Scientist: What surface does this minibinder cover?

Colleague: A stretch of helices on a bacterial outer membrane protein chaperone, where leucines and phenylalanines lie among charged and polar side chains. The binder lays two helices against it.

Scientist: The target sequence is MKNFLRQSWSAVLVGAMALSVHAQAQTEDFRVGFVSTDRIFRESNAAKAAQAKLEQEFSKREKELTDIGTALKTASDKFEREAPTLAESQRATRQKQLVDQDRDFQRKRREFQEDLNSRKNEELQQVLEKANRVIRQVAETEKYDAVLQEAVYINPKHDITDKVIKALNAAAPGAK

The starting binder is MSYLELFMELLELDDEFERKLIREVRRDARRNGDSEDEVRIRLIRRYADIFQYLMAKYRKRRR

Folding the sequences together gives this model.
Amino acid sequence: MKNFLRQSWSAVLVGAMALSVHAQAQTEDFRVGFVSTDRIFRESNAAKAAQAKLEQEFSKREKELTDIGTALKTASDKFEREAPTLAESQRATRQKQLVDQDRDFQRKRREFQEDLNSRKNEELQQVLEKANRVIRQVAETEKYDAVLQEAVYINPKHDITDKVIKALNAAAPGAK
Amino acid sequence: MSYLELFMELLELDDEFERKLIREVRRDARRNGDSEDEVRIRLIRRYADIFQYLMAKYRKRRR
């Protein structure tokens, strides 16, 4: 008889603890947000300023590369027209000059591509760093438990991209 | 699309197109008995033609 009563009291206590744990777990909703990094890089003022900075930084080199390419076109066209009438030694000299001009053009083209890609990646990383700080602030203020940057599907009501872009634009360099 | 992103696209030749160009020039050179130097000069000229064409398109879209 007493063993059954102790078992009954033990079962009651375990049941009460289990119910209390479930009730506490059900009192909080998990809030998930989503932010489109692609939209931040296309639409934010910080990204647009980075773009303009790169354009000013590389504008002169772009023109110089274009002028070298045009000069190479002109020289190659001239050689094509004149080569049949040149003495063999003159033709060989002109060929070497064209090959050297092409090597210089191709080297400068590759250097420009590498430098622009490197600088672009640096500027995008700076924009992302600013965006990540703003995302954290928005998430804390709006009480999001997590914010995703990649999702196969997200309900649009959980998309905070507009809020993040607006806040990022308000925090522009030199802002109070 | 940014000005420099467009310029970068114009500087990058399509790999398939470039391979076709090289094959075409080499095929013609073998048929004509051209030397390796003559093949190289013809390639230089063809790349310069492509670059000039791309720059003309680029200037039309700039501003």

How much of this is experimental?

Colleague: None: the structures are computed, and every binding outcome is inferred from them without measurement.

Scientist: The first design changes the binder's phenylalanine 7 to lysine, isoleucine 44 to phenylalanine, arginine 45 to asparagine and phenylalanine 51 to tyrosine. How does it fare?

Colleague: It comes out far behind the start in the prediction, with no reliable placement. Lysine seems ill-suited to Phe7's spot against target Leu65 and Phe112, and asparagine cannot keep Arg45's salt bridge to target Asp77, but no single edit can be blamed.

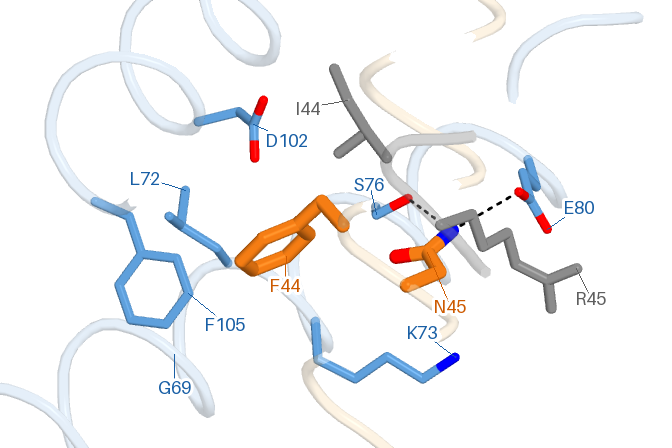
Isoleucine 44 to phenylalanine and arginine 45 to asparagine near target Leu72 and Glu80, with old side chains gray, new ones orange and target residues blue. Each close-up shows one of several predicted models, with close polar atoms joined by dashes; the text goes by what most predictions agree on, which may be fewer bonds.

Scientist: What about leucine 4 to asparagine, glutamate 38 to tyrosine, isoleucine 44 to tryptophan and arginine 45 to valine?

Colleague: Predicted binding is about unchanged, so the start remains the running best. The binder sits differently: Asn4 loses leucine's contacts, Tyr38 reaches target Phe79 and Glu80, Trp44 lies against Leu72 and Phe105, and Val45 meets Lys73. Gains may offset losses.

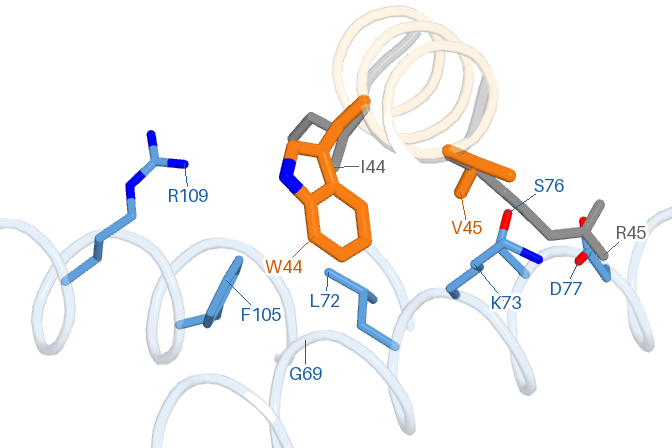
Isoleucine 44 to tryptophan and arginine 45 to valine near target Lys73 and Phe105, with the old binder overlaid on the new pose.

Scientist: And glutamine 52 to phenylalanine?

Colleague: That scores below the running best. Gln52, on the second helix, hydrogen-bonds to target Thr70 and rests against Lys73. The ring may fit poorly there, though the new pose is too uncertain to tell.

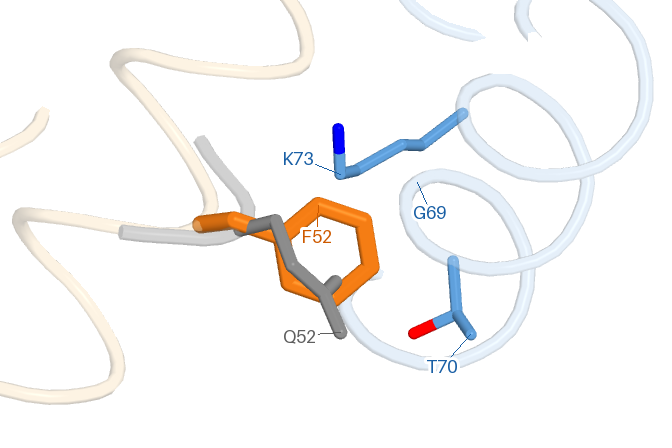
Glutamine 52 to phenylalanine beside target Thr70 and Lys73.

Scientist: Glutamate 5 to serine with phenylalanine 51 to tyrosine?

Colleague: They come out about level in the prediction and are not kept. Position 5 only grazes the target either way. Tyr51 keeps phenylalanine's contact with target Phe105, trading Thr66 and Gly69 for Arg109, so a hydroxyl appears tolerable.

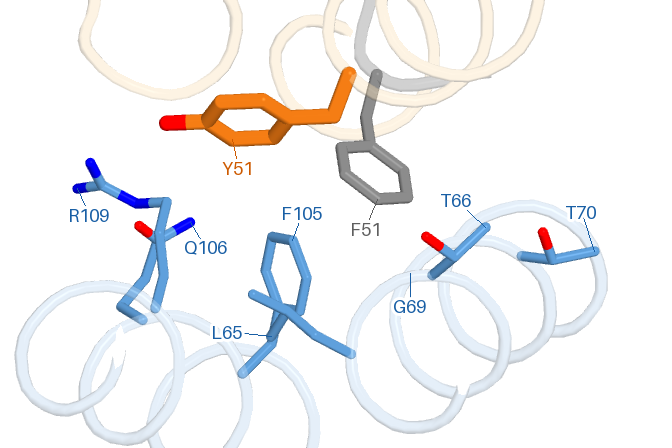
Phenylalanine 51 to tyrosine near target Phe105 and Arg109.

Scientist: How do leucine 4 to isoleucine and isoleucine 44 to histidine do?

Colleague: Predicted binding is sharply reduced, and the pose is uncertain. Leu4 lies against target Leu54 and Leu116, and Ile44 against Leu72, Leu98 and Val99. Polar histidine may suit that greasy patch poorly, but either edit could be responsible.

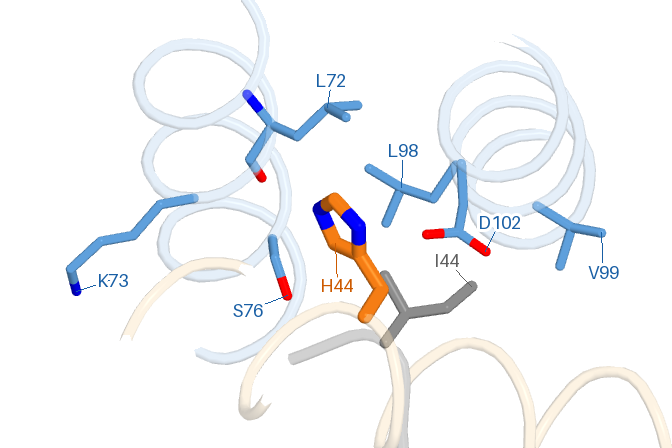
Isoleucine 44 to histidine near target Leu72, Leu98 and Val99.

Scientist: What does isoleucine 41 to methionine do?

Colleague: It is expected to help, and this becomes the running best. Both residues touch target Phe79, Gln95 and Leu98, so perhaps the longer, flexible methionine fits them more snugly. Elsewhere, binder Asp14 gains contact with target Arg109.

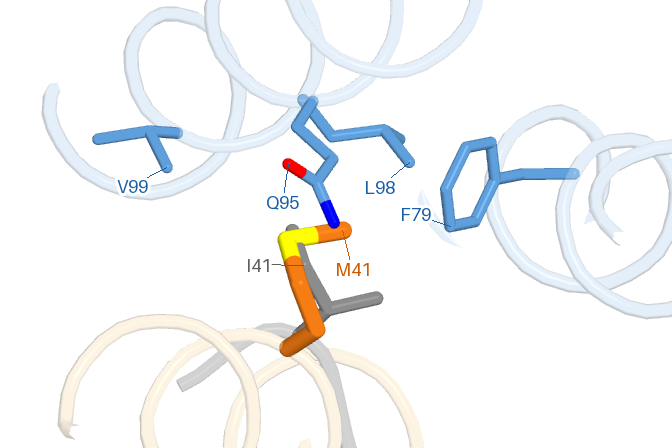
Isoleucine 41 to methionine beside target Phe79, Gln95 and Leu98.

Scientist: With Met41 in place, what about leucine 11 to tyrosine?

Colleague: It scores far below the running best. Leu11, on the first helix, nestles against target Arg109, Phe112 and Gln113, whereas tyrosine only brushes Gln113. The binder shifts and its Leu4 loses target Leu54 and Glu55, suggesting the ring is too bulky.

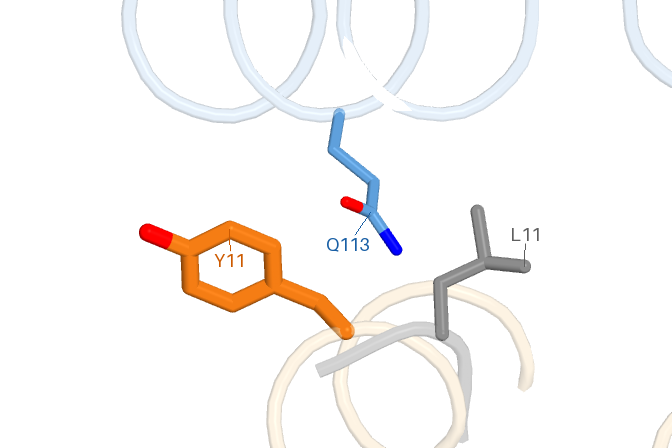
Leucine 11 to tyrosine near target Gln113, with the old binder overlaid on the new pose.

Scientist: And methionine 8 to tyrosine?

Colleague: That is expected to hurt badly, and no dependable pose emerges. Met8 lies against target Gln113 and Leu116, where a rigid ring may not settle as a flexible chain does.

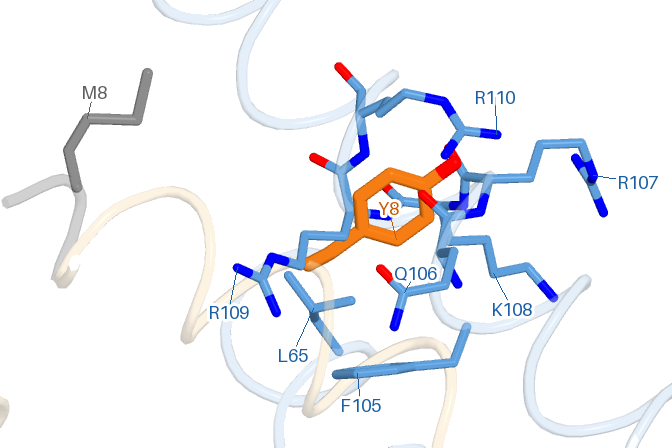
Methionine 8 to tyrosine, overlaid on the earlier pose, with target Phe105 and Arg109.

Scientist: Phenylalanine 51 to asparagine, together with tyrosine 58 to glutamate?

Colleague: The design falls far behind in the prediction, without a trustworthy placement. Asparagine removes the ring against target Phe105, while glutamate puts a like charge where Tyr58 hydrogen-bonds to target Glu62. Either could be costly.

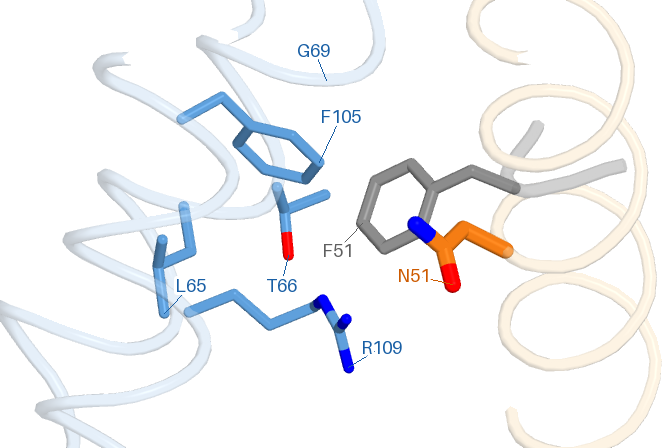
Phenylalanine 51 to asparagine near target Gly69 and Phe105.

Scientist: What happens with arginine 40 to tyrosine and glutamine 52 to glycine?

Colleague: Predicted binding is greatly reduced, with the pose unresolved. Arg40 touches target Val99, and Gln52 hydrogen-bonds to Thr70 and the Gly69 backbone. Glycine offers no side chain and may loosen the helix, though its share of the loss is unknown.

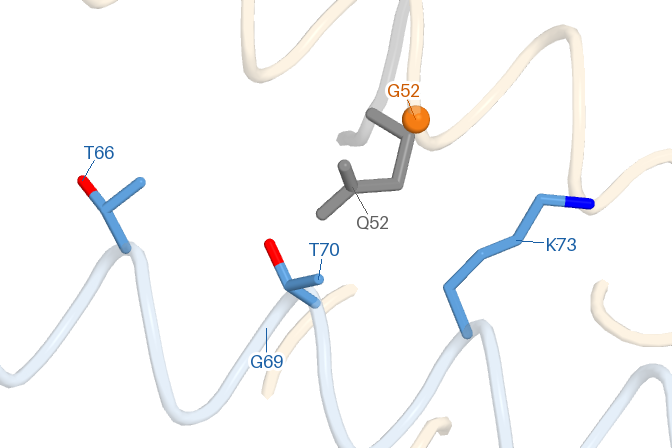
Glutamine 52 to glycine, overlaid on the earlier pose, near target Gly69 and Thr70.

Scientist: How about glutamate 5 to threonine?

Colleague: It scores far below the running best and has no convincing pose. Glu5 only skims target Gln51, and serine was tolerated in an earlier pair, so the contacts don't explain this.

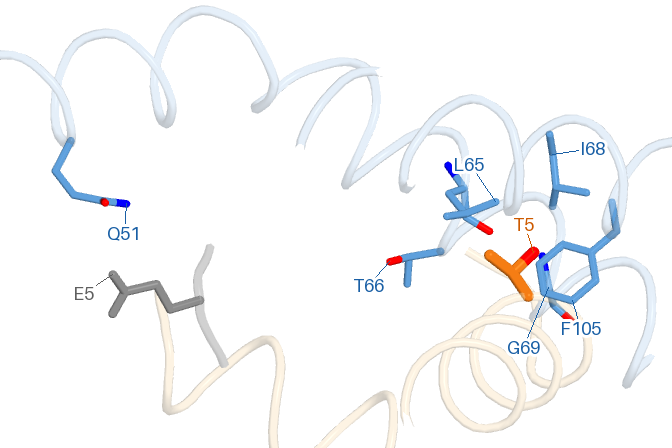
Glutamate 5 to threonine, overlaid on the earlier pose, with target Gln51 and Leu65.

Scientist: Take leucine 4 to histidine, arginine 45 to serine, glutamine 52 to histidine and methionine 55 to histidine.

Colleague: Together they are expected to hurt severely, leaving the placement in doubt. They disturb Leu4's nonpolar contacts, Arg45's salt bridge, now to target Glu80, Gln52's hydrogen bonds and Met55's contact with target Thr66. Their effects can't be separated.

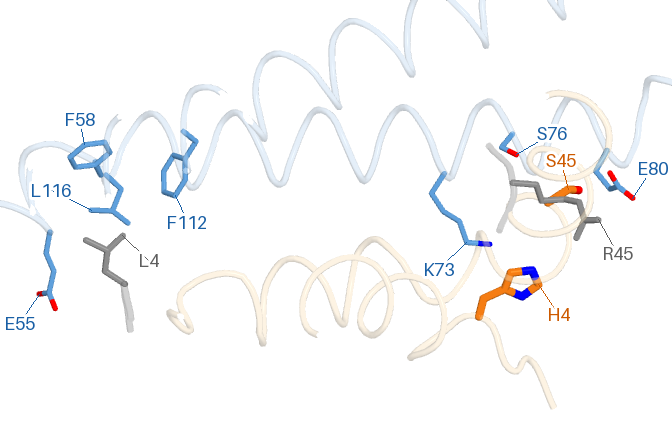
Leucine 4 to histidine and arginine 45 to serine, overlaid on the earlier pose, with target Phe58, Glu80 and Leu116.

Scientist: And aspartate 14 to tyrosine with glutamine 52 to valine?

Colleague: Predicted binding is improved, and both join the running best. Tyr14 gives up aspartate's salt bridge to target Arg109, but lies against Arg109 and Phe105 and hydrogen-bonds to Gln106. Binder Glu18 now pairs with Arg109. Val52 keeps only the Lys73 contact, so glutamine's hydrogen bonds appear dispensable here. Neither edit can take sole credit.

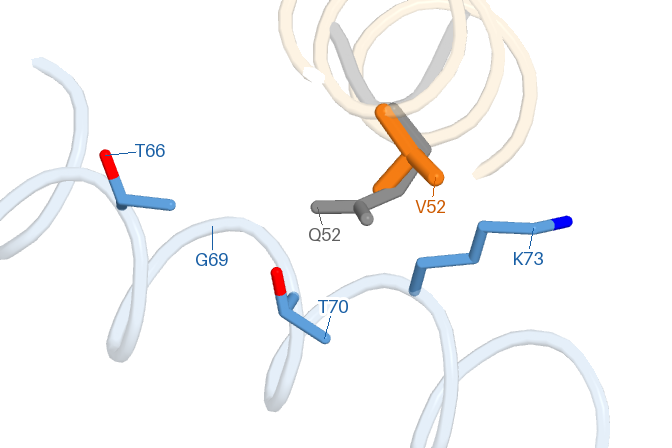
Glutamine 52 to valine near target Thr70 and Lys73.

Scientist: From there, valine 52 to arginine?

Colleague: It scores about even, so valine stays. Both touch target Lys73, and the added charge finds no salt bridge.

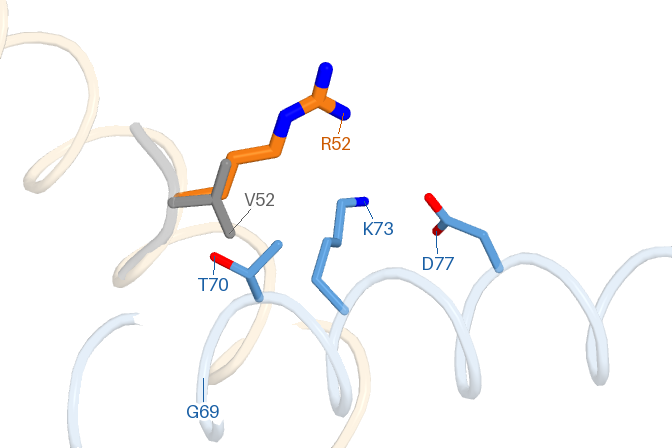
Valine 52 to arginine near target Lys73 and Asp77.

Scientist: What about isoleucine 44 to lysine?

Colleague: It comes out far behind in the prediction. Lysine forms a salt bridge with target Asp102 but loses isoleucine's contacts with Leu72 and Val99, and binder Met41 leaves target Phe79. The charge pair apparently cannot replace that nonpolar packing.

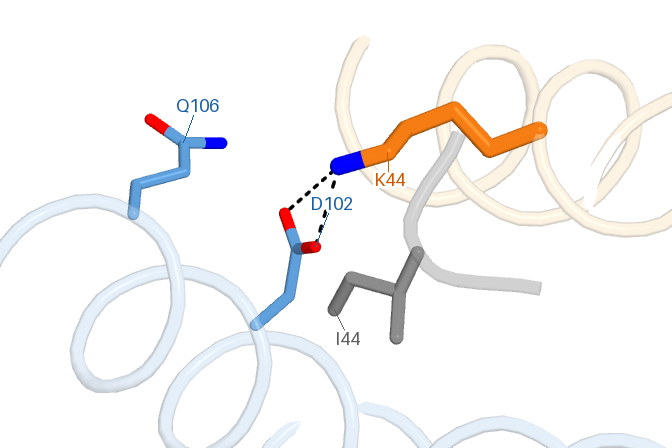
Isoleucine 44 to lysine near target Asp102, with the old binder overlaid on the new pose.

Scientist: And phenylalanine 51 to leucine?

Colleague: Predicted binding is much reduced. Leucine still touches target Gly69 and Phe105 but misses Thr66, and binder Leu11 loses target Leu65. Since tyrosine was tolerated despite also missing Thr66, a broad aromatic ring is probably what matters.

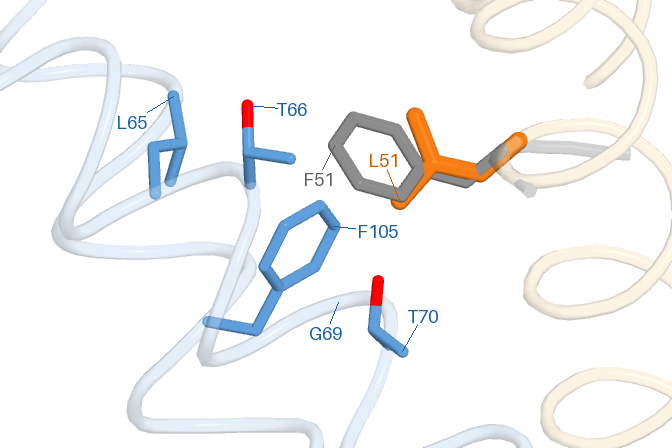
Phenylalanine 51 to leucine near target Thr66, Gly69 and Phe105.

Scientist: How do glutamate 12 to asparagine, glutamate 18 to arginine, leucine 21 to isoleucine and tyrosine 47 to threonine fare?

Colleague: The design scores above the running best and replaces it. Asn12 turns a glancing contact with target Gln113 into a hydrogen bond. Arg18 hydrogen-bonds to target Gln106, although it swaps a salt bridge with Arg109 for a nearby like charge. Position 21 has no steady contact either way, and 47 stays marginal. Binder Ile44 also regains target Leu98. The new hydrogen bonds may contribute, but no edit is isolated.

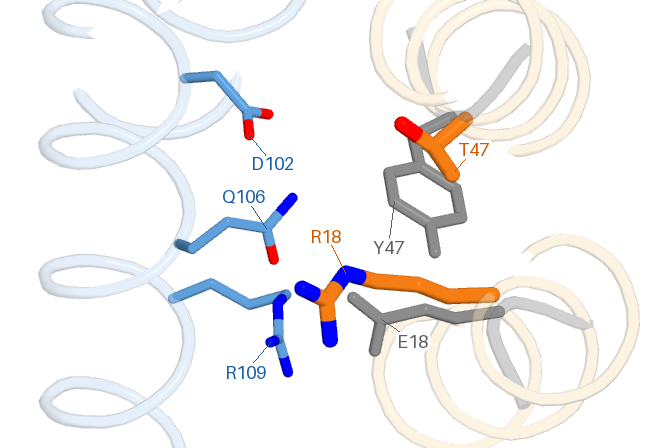
Glutamate 18 to arginine and tyrosine 47 to threonine near target Asp102, Gln106 and Arg109.

Scientist: Which design is best overall?

Colleague: That one, which comes out far ahead of the start in the prediction, with a confidently modelled interface. It carries Asn12, Tyr14, Arg18, Ile21, Met41, Thr47 and Val52: MSYLELFMELLNLYDEFRRKIIREVRRDARRNGDSEDEVRMRLIRRTADIFVYLMAKYRKRRR

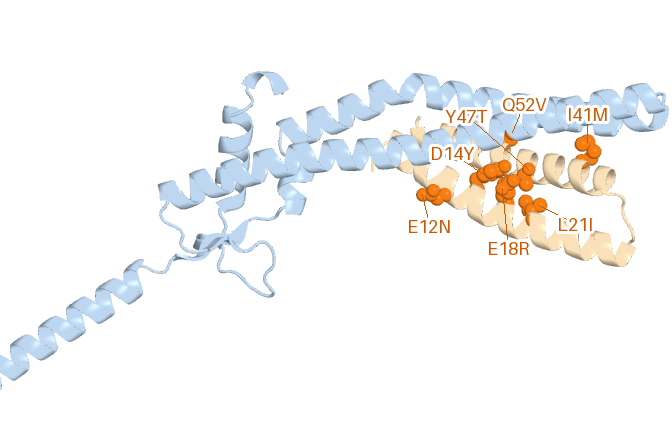
The final complex, with the target pale blue, the binder pale orange and side chains that differ from the start as orange spheres.

Scientist: So what does this target want from a binder?

Colleague: The predictions favor nonpolar contact along both helices. On the first, binder Leu4, Phe7, Met8 and Leu11 cover target Leu54, Leu65, Phe112 and Leu116. On the second, they favor methionine at 41 against target Phe79, a nonpolar residue at 44 against Leu72, and an aromatic ring at 51 against Phe105.

Around that core, the best design offers hydrogen bonds from positions 12, 14 and 18 to target Gln113 and Gln106, and salt bridges to Arg109, Glu80, Lys73 and Glu62, though their individual worth is untested. Position 52 accepts valine or arginine. The predictions argue against tyrosine at 8 or 11, lysine at 44, leucine at 51, phenylalanine at 52 and, for reasons unclear, threonine at 5.